Client: One arginine stands out on this site, a positive charge on an exposed strand with a tyrosine and a proline close by. The target is protein TonB from Mucilaginibacter, and the binder is a 94-residue minibinder.
Target sequence: MKRILSAAMFIMGALATKAQTTDTTKAKDPVFTSVEQVPVFPGGLQKLAILIHENFKYPKGDTIEGRVYVVFVVEKDGSLSDLKIAKSLSKATDTEALRLIKMTSPWQPGMRGGQPVRVQYALPINFKRSH
Starting binder sequence: ETSKGTITIEAEKRKNYKDEFVLVLLPLDPNDKDVAILDAKPTKKGNKYTLEANVSGLPAGDYLVQVLREYAEDDDDDDVDFYDALFFFIRLEQ

The predicted pose of the binder on its target:
């Protein structure tokens, strides 16, 4: 099945400045440290998803479906390092997920105090069969 | 209502997204490799969800929280998999 650019787009619209504090306040409220910016793939999650999809190769002979979570470090220069599988599905799917994430380099780095910093980031890669 | 080792996060209800959430807690210190992937229990409050997740056993420290949910309008198999991602910074104290 081919991709259609007219497919529904989602906007990453999070003002992720708030992690909680409700009227209940009985839960242990974390102390927040502010950062100016999390790492960003150039063009946002929409372009990232399209890039991954265009290069996605379902492993030959693997029928397992699910999500593989890849964790990596976005370096100060936007390069990616320390890639690891945080949630595995199979060896073949894990290998493909790592390949896909590696090809997304470079990213816009995270910022703290006006300076680029190294930040960990996680991405799920869905393995779904269309048949 | 207060649970030890539990964090609470607010998320906006988004049209066409599933009401199932996954939280990924990533230590801000890149040398700390203790990443957690947690299912969150959503509770609806008007146009918002209150998400609770058990963080018991995680080391104290600063974390980036990624809140992930999946696009729900799946009327065929050929669409690109879109996610909604929200980011929060928290400090776990134990």
């Amino acid at each position: 099945m081919k991709r259609i650019l007219s497919a529904a787009m989602f906007i990453m619209g999070a003002l992720a400045t708030k992690a909680q504090t409700t009227d209940t306040t009985k839960a242990k409220d974390p102390v927040f440290t502010s950062v100016e910016q999390v790492p960003v793939f150039p063009g946002g999650l929409q372009k990232l998803a399209i890039l991954i999809h265009e290069n996605f190769k379902y492993p030959k002979g693997d029928t397992i479906e699910g999500r593989v979570y890849v964790v990596f470090v976005v370096e100060k220069d936007g390069s990616l390092s320390d890639l690891k599988i945080a949630k595995s599905l199979s060896k073949a799917t894990d290998t493909e997920a790592l390949r896909l994430i590696k090809m997304t380099s470079p990213w816009q780095p995270g910022m703290r105090g006006g300076q680029p910093v190294r930040v960990q980031y996680a991405l799920p890669i869905n393995f779904k069969r269309s048949h | 209502e207060t649970s030890k080792g539990t964090i609470t996060i607010e998320a906006e209800k988004r049209k066409n997204y599933k009401d199932e959430f996954v939280l990924v807690l990533l230590p801000l210190d890149p040398n700390d490799k203790d990443v957690a992937i947690l299912d969150a229990k959503p509770t609806k409050k008007g146009n918002k969800y209150t998400l609770e997740a058990n963080v018991s056993g995680l080391p104290a420290g600063d974390y980036l929280v990624q809140v992930l949910r999946e696009y729900a309008e799946d009327d065929d198999d050929d669409d690109v998999d879109f996610y909604d991602a929200l980011f929060f910074f928290i400090r776990l104290e134990q």

Consultant: That arginine is the target's R67, with Y69 and P124 as its neighbours. In the starting model, binder E70 forms salt bridges with R67 and K128, and binder Y83 hydrogen-bonds to R67. Around them, binder V22, V24, L26, V35 and I37 lie against a largely nonpolar surface that includes the target's Y69, V71 and A122. All of this is computed: the structures are models, and any binding effect discussed here is a forecast, not a measurement.

Client: Take V35E + E70D, one swap in a loop and one on strand 6. Is this candidate predicted to bind the target less well than the parent sequence?

Consultant: Yes, far less well by prediction, so the parent sequence stays. V35 packs on the target's V71, and E70 pairs with R67 and K128 and hydrogen-bonds to N126. The candidate has no reliable modelled pose, so its new contacts are unknown. A likely factor is the charge that V35E sets against a nonpolar valine, though the two swaps can't be separated.

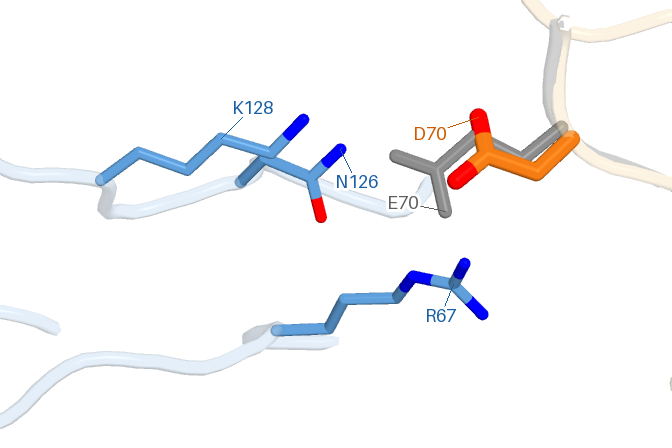
E70D in orange over the old side chain in gray, with target residues R67, N126 and K128 in blue. These views use one predicted model apiece and draw its polar contacts as dashes; the description keeps to bonds found in a majority of the models.

Client: Next is I37V, on strand 3. Is complex formation with the target expected to be favoured or disfavoured?

Consultant: Disfavoured, the prediction says, and the parent sequence is kept. I37 packs on the target's Y69, A86 and K87. Valine is also nonpolar but smaller, so it probably fills that patch less well. The model can't place the candidate reliably enough to confirm this.

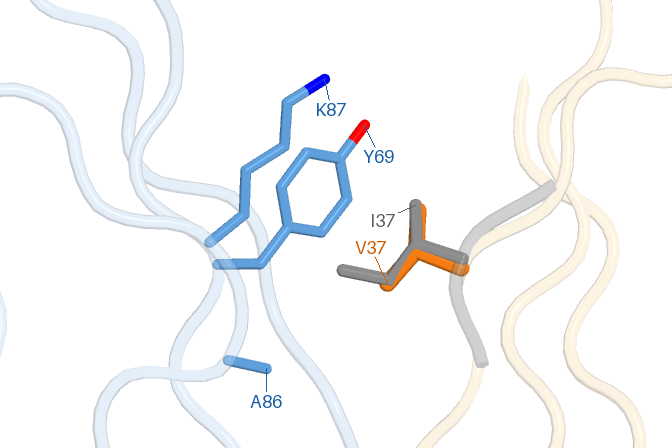
I37V, with target residues Y69, A86 and K87.

Client: L86Y is on strand 7. True or false: with this swap, the binder is no longer predicted to bind the target as well as the parent sequence.

Consultant: True; it is predicted to bind less well, and L86 stays. L86 has no steady contact with the target, and the candidate has no dependable pose. The contacts therefore don't explain the result.

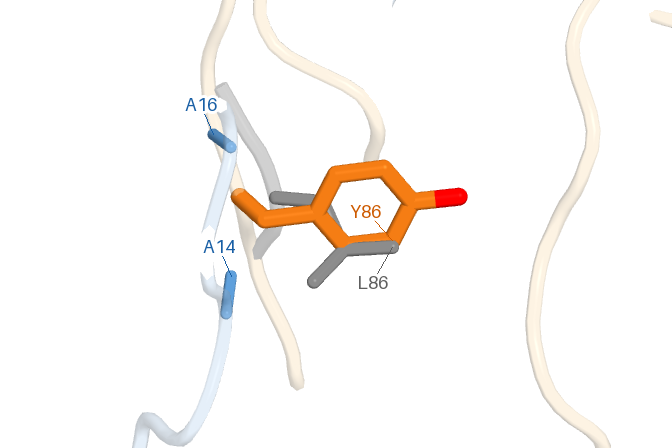
L86Y, with target residues A14 and A16.

Client: D84V + F87L, both on strand 7. Classify the candidate as affinity-enhancing, affinity-reducing or neutral, as predicted.

Consultant: Affinity-reducing in the prediction, so neither swap is carried forward. D84 has no steady contact with the target, while F87 packs on V38 and Y121. Leucine lacks the aromatic ring that F87 offers Y121, which may matter. The pose is uncertain, however, and D84V could share the blame.

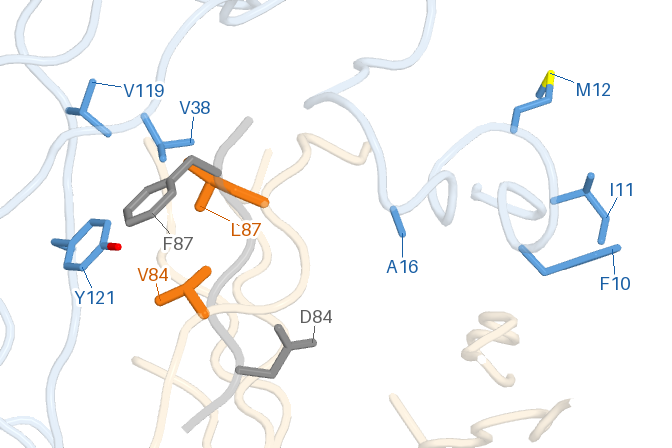
F87L and D84V, with target residues F10, I11, M12, A16, V38, V119 and Y121.

Client: L86A + R91Q, again on strand 7. Is it predicted to bind less well than the parent sequence?

Consultant: Yes, less well according to the prediction; the parent sequence is unchanged. L86 has no steady target contact. R91 packs on the target's V31 and shares a hydrogen bond with it, backbone to backbone. Glutamine is shorter than arginine and may pack less fully, but no trustworthy pose shows what remains, and L86A may contribute.

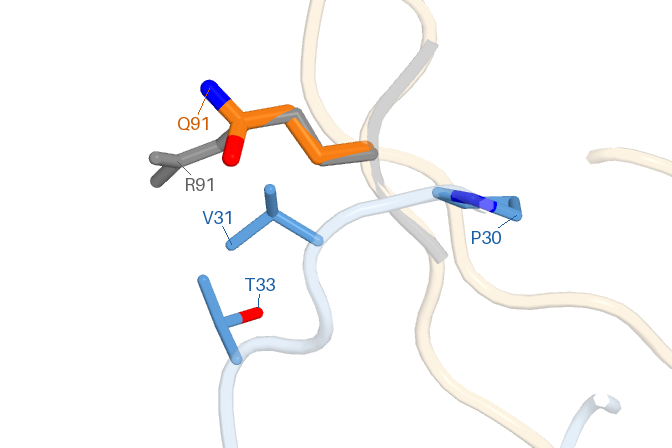
R91Q, with target residues P30, V31 and T33.

Client: Now four swaps: E1M + K4L + V80Y + A85V. The first three are in loops, the last on strand 7. Is complex formation predicted to be favoured or disfavoured?

Consultant: Strongly favoured, by prediction, so all four swaps enter the parent sequence. E1 gives up its packing on the target's K26, and position 4 has no steady contact before or after. Y80 packs on I50 and H53, where V80 packs on A49 and H53. V85 now packs on L45, which A85 only grazes. The pose also shifts, bringing D62 onto T33 and F89 onto S34. Larger side chains at 80 and 85 plausibly help, but the four swaps aren't tested apart.

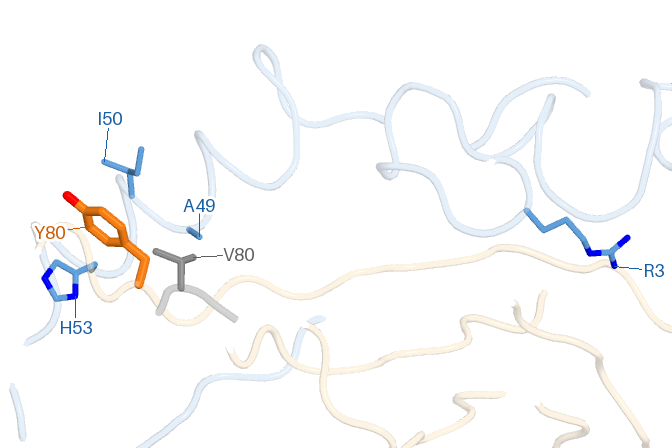
V80Y, with target residues R3, A49, I50 and H53.

Client: L64K + L86M, on strands 6 and 7. True or false: the candidate is no longer predicted to bind as well as the parent sequence.

Consultant: True; weaker binding is predicted, and both leucines stay. L64 packs on the target's V38, whereas K64 hydrogen-bonds to the backbone of Q120. Position 86 has no steady target contact either way. As the pose shifts, V35 gains A86, but L26 loses Y121, P27 loses its backbone hydrogen bond to Q120, and P30 loses R118. A charged lysine probably suits the nonpolar V38 poorly.

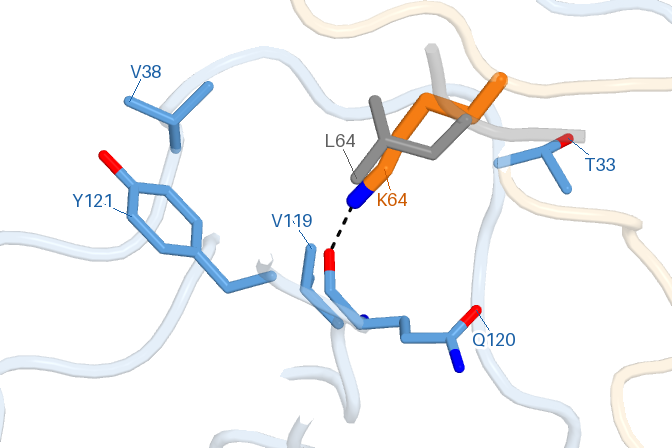
L64K, with target residues T33, V38, V119, Q120 and Y121.

Client: R14I + D81E, both in loops. How is this candidate classified, as predicted: affinity-enhancing, affinity-reducing or neutral?

Consultant: Strongly affinity-reducing, on the prediction, so the parent sequence holds. R14's side chain hydrogen-bonds to the backbone of the target's I4, and isoleucine can't replace that bond. D81 packs on N126, and glutamate keeps its charge but is longer. With no reliable pose, the shares of the two swaps stay open.

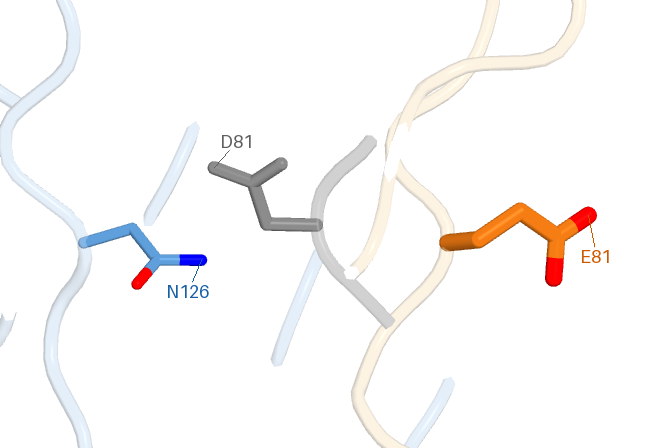
D81E, with target residue N126.

Client: E12P + R14L, on strand 1 and in the loop after it. Is it predicted to bind less well than the parent sequence?

Consultant: Yes, much less well in the prediction, and neither swap is kept. E12 only brushes the target's K2, while R14 hydrogen-bonds to the backbone of I4. Leucine can't make that side-chain bond, and proline may disturb the strand. The candidate's pose is unreliable, so these remain inferences.

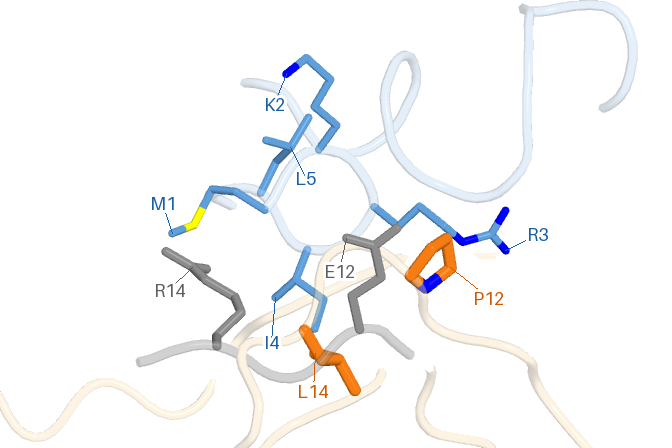
R14L and E12P, with target residues M1, K2, R3, I4 and L5.

Client: R14I + K33D + E70F + Y83F, two loop swaps and two strand swaps. Is complex formation predicted to be favoured or disfavoured?

Consultant: Strongly disfavoured, as predicted; none of the four is adopted. R14 loses its bond to I4. K33 gives up a salt bridge with the target's D82 and a backbone hydrogen bond to K84. F70 trades its polar links with R67, K128 and N126 for packing on R67 and P124. F83 loses hydrogen bonds to R67 and N126, but packs on L45, L123 and P124. Placing D33 near D82 risks repulsion between like charges, though no single swap can be blamed.

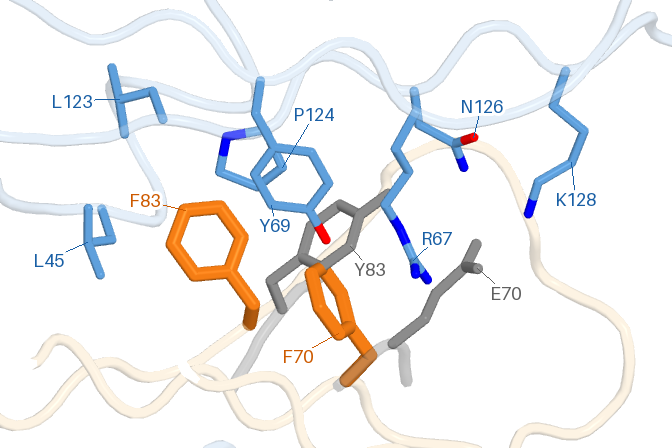
Y83F and E70F, with target residues L45, R67, Y69, L123, P124, N126 and K128.

Client: P27N + D79K, on strand 2 and in a loop. True or false: the candidate is no longer predicted to bind as well as the parent sequence.

Consultant: True; it is predicted to bind far less well, so P27 and D79 remain. The contacts only partly explain this. N27 keeps the backbone hydrogen bond to the target's Q120, and K79 gains packing and a backbone hydrogen bond at H53. Q66 also gains Y121. Against that, the shifted pose costs L28 its packing on T33 and D32 its backbone hydrogen bond to Q120.

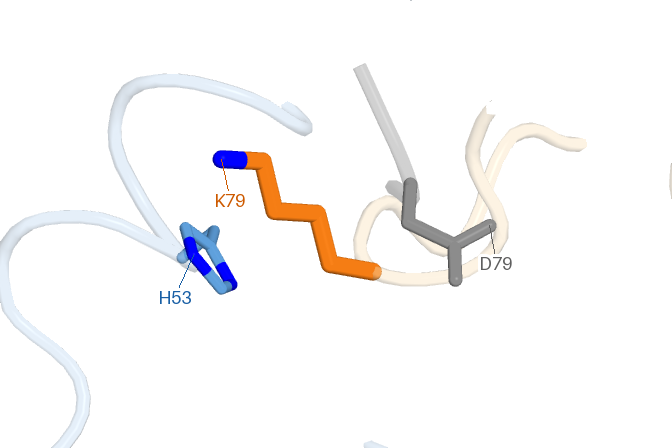
D79K, with target residue H53.

Client: E70F by itself, on strand 6. Classify it as predicted: affinity-enhancing, affinity-reducing or neutral?

Consultant: Affinity-enhancing, by prediction, and F70 joins the parent sequence. E70's salt bridges with R67 and K128 and its hydrogen bond to N126 disappear. F70 packs on R67 and P124 instead, in a different pose. An aromatic ring can lie well against both arginine and proline, which may outweigh the lost charge pairing. This single swap also suggests that E70F is not what sinks the earlier four-swap candidate.

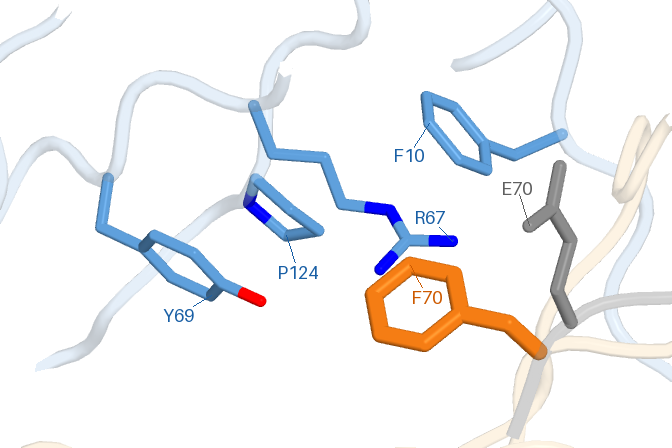
E70F, with target residues F10, R67, Y69 and P124.

Client: F82K + F89N, in a loop and on strand 7. Is it predicted to bind less well than the parent sequence?

Consultant: No, it is predicted to bind better, and both swaps are carried forward. F82 barely reaches the target's M9, and K82 has no steady contact. F89 packs on V35, while N89 packs on S34 and its side chain hydrogen-bonds to the backbone of V35. Y80 gains a backbone hydrogen bond to R67, though L26, I37 and L86 lose packing on A122, K87 and T17. Asparagine's polarity plausibly suits this spot, but the pair isn't separated.

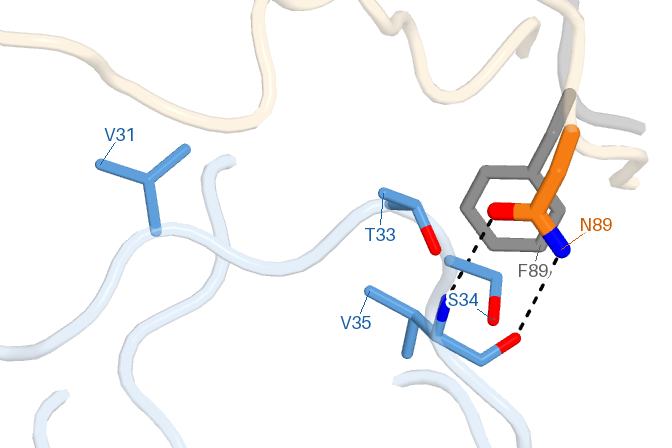
F89N, with target residues V31, T33, S34 and V35.

Client: L28F + D29T + F70V + D84N, spread over a loop and strands 6 and 7. Is complex formation predicted to be favoured or disfavoured?

Consultant: Heavily disfavoured, the prediction says; the parent sequence stands. F28 keeps the target's T33 but loses S34. V70 keeps R67 but loses P124, perhaps because valine is smaller and has no ring. Position 29 has no steady contact, and D84's faint touch on L45 vanishes. The pose differs too, so the blame can't be divided.

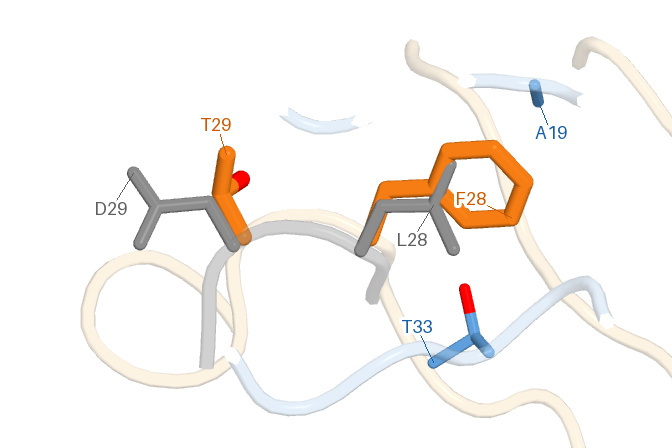
L28F and D29T, with target residues A19 and T33.

Client: E20N + P30E + Q66K + D79N, on strands 2 and 6 and in two loops. True or false: it is no longer predicted to bind as well as the parent sequence.

Consultant: True; far weaker binding is predicted, and all four swaps are dropped. E20 forms a salt bridge with R67, which uncharged asparagine can't. P30 packs on the target's V73, Q66 packs on A122 and hydrogen-bonds to its backbone, and D79 only skims K128. No dependable pose shows which loss matters most.

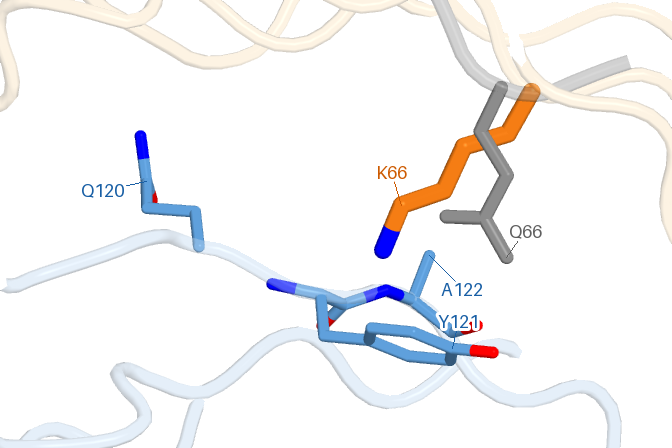
Q66K, with target residues Q120, Y121 and A122.

Client: E20H + P27A + V35A + F70I, on strands 2 and 6 and in a loop. Classify its predicted effect: affinity-enhancing, affinity-reducing or neutral?

Consultant: Strongly affinity-reducing, as modelled, so the parent sequence is retained. H20 only grazes R67 and Y69 in place of a salt bridge with R67. A27 and A35 barely touch Q120 and V71, while I70 still packs on R67 and P124. Y80 gains A49 and H53, and D81 gains a salt bridge with R67, but L26, L28 and L68 lose Y121, S34 and Y69. Smaller side chains at 27 and 35 probably leave thinner packing.

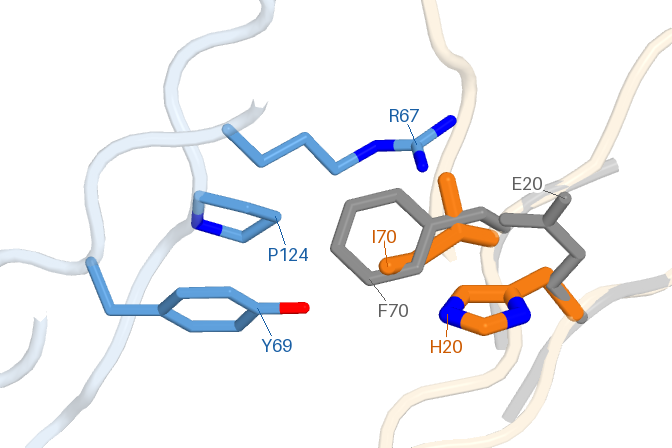
F70I and E20H, with target residues R67, Y69 and P124.

Client: D62Q + F70I + V85I + F87L, on strands 6 and 7. Is it predicted to bind less well than the parent sequence?

Consultant: Yes, far less well by prediction, and nothing is carried forward. Q62 loses the target's T33, I70 keeps R67 but loses P124, and L87 keeps V38 but loses Y121. I85 holds L45 and adds Y121. Losing two aromatic rings may outweigh that gain, though the pose also changes and the swaps act together.

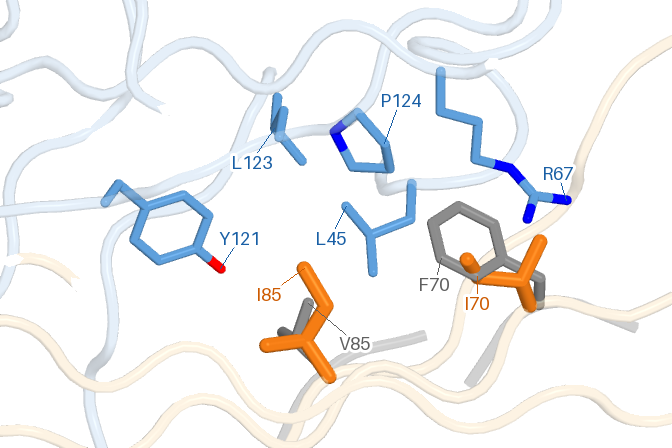
V85I and F70I, with target residues L45, R67, Y121, L123 and P124.

Client: E12P alone, on strand 1. Is complex formation predicted to be favoured or disfavoured?

Consultant: Disfavoured, on the prediction, so E12 stays. Position 12 has no steady target contact before or after, so the effect must be indirect. The pose shifts: L28 loses S34, L64 loses V38, and N89 loses its hydrogen bond to the backbone of V35. Proline's rigid backbone may disturb the strand.

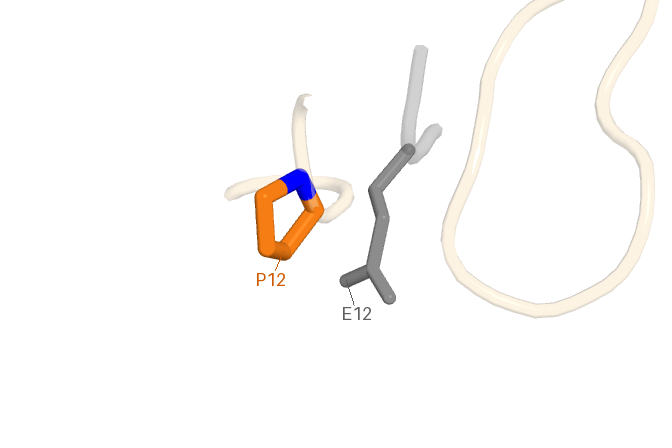
E12P, with no target residue close enough to be drawn.

Client: Which sequence is the overall best?

Consultant: The one carrying E1M + K4L + E70F + V80Y + F82K + A85V + F89N, predicted to bind far better than the starting design.
Best binder sequence: MTSLGTITIEAEKRKNYKDEFVLVLLPLDPNDKDVAILDAKPTKKGNKYTLEANVSGLPAGDYLVQVLRFYAEDDDDDDYDKYDVLFFNIRLEQ

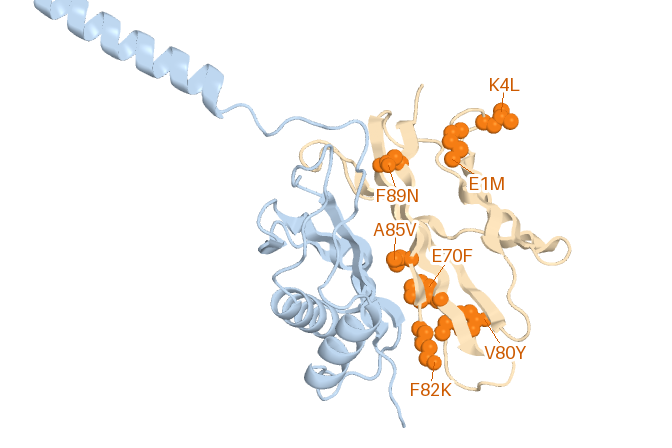
The whole final complex, with the target in pale blue, the binder in pale orange, and the side chains that differ from the start as orange spheres.

Client: So what does this target want from a binder?

Consultant: The predictions favor a broad nonpolar face with a few well-placed polar contacts. Binder V22, V24, L26 and I37 cover the target's Y69, V71, Y121, A122 and A86. I37 has the clearest support, since trimming it alone to valine is predicted to hurt. V35, L64 and F87 also look best left nonpolar and full-sized, but their swaps are only tried in company.

At position 70, phenylalanine on R67 and P124 is predicted to beat glutamate in a direct comparison. Aspartate, valine and isoleucine appear there only in losing combinations. An acid at position 20 seems a better partner for R67, and Q66 suits A122, again with shared evidence. N89 is favored alongside K82, and Y80 and V85 come from a winning group of four.

What to avoid is proline at position 12, which is predicted to hurt even alone, and tyrosine at 86, despite the lack of steady contact at either position. Replacing R14 with a nonpolar residue, or reversing the charge of K33 near D82, also looks risky, though those swaps are never isolated.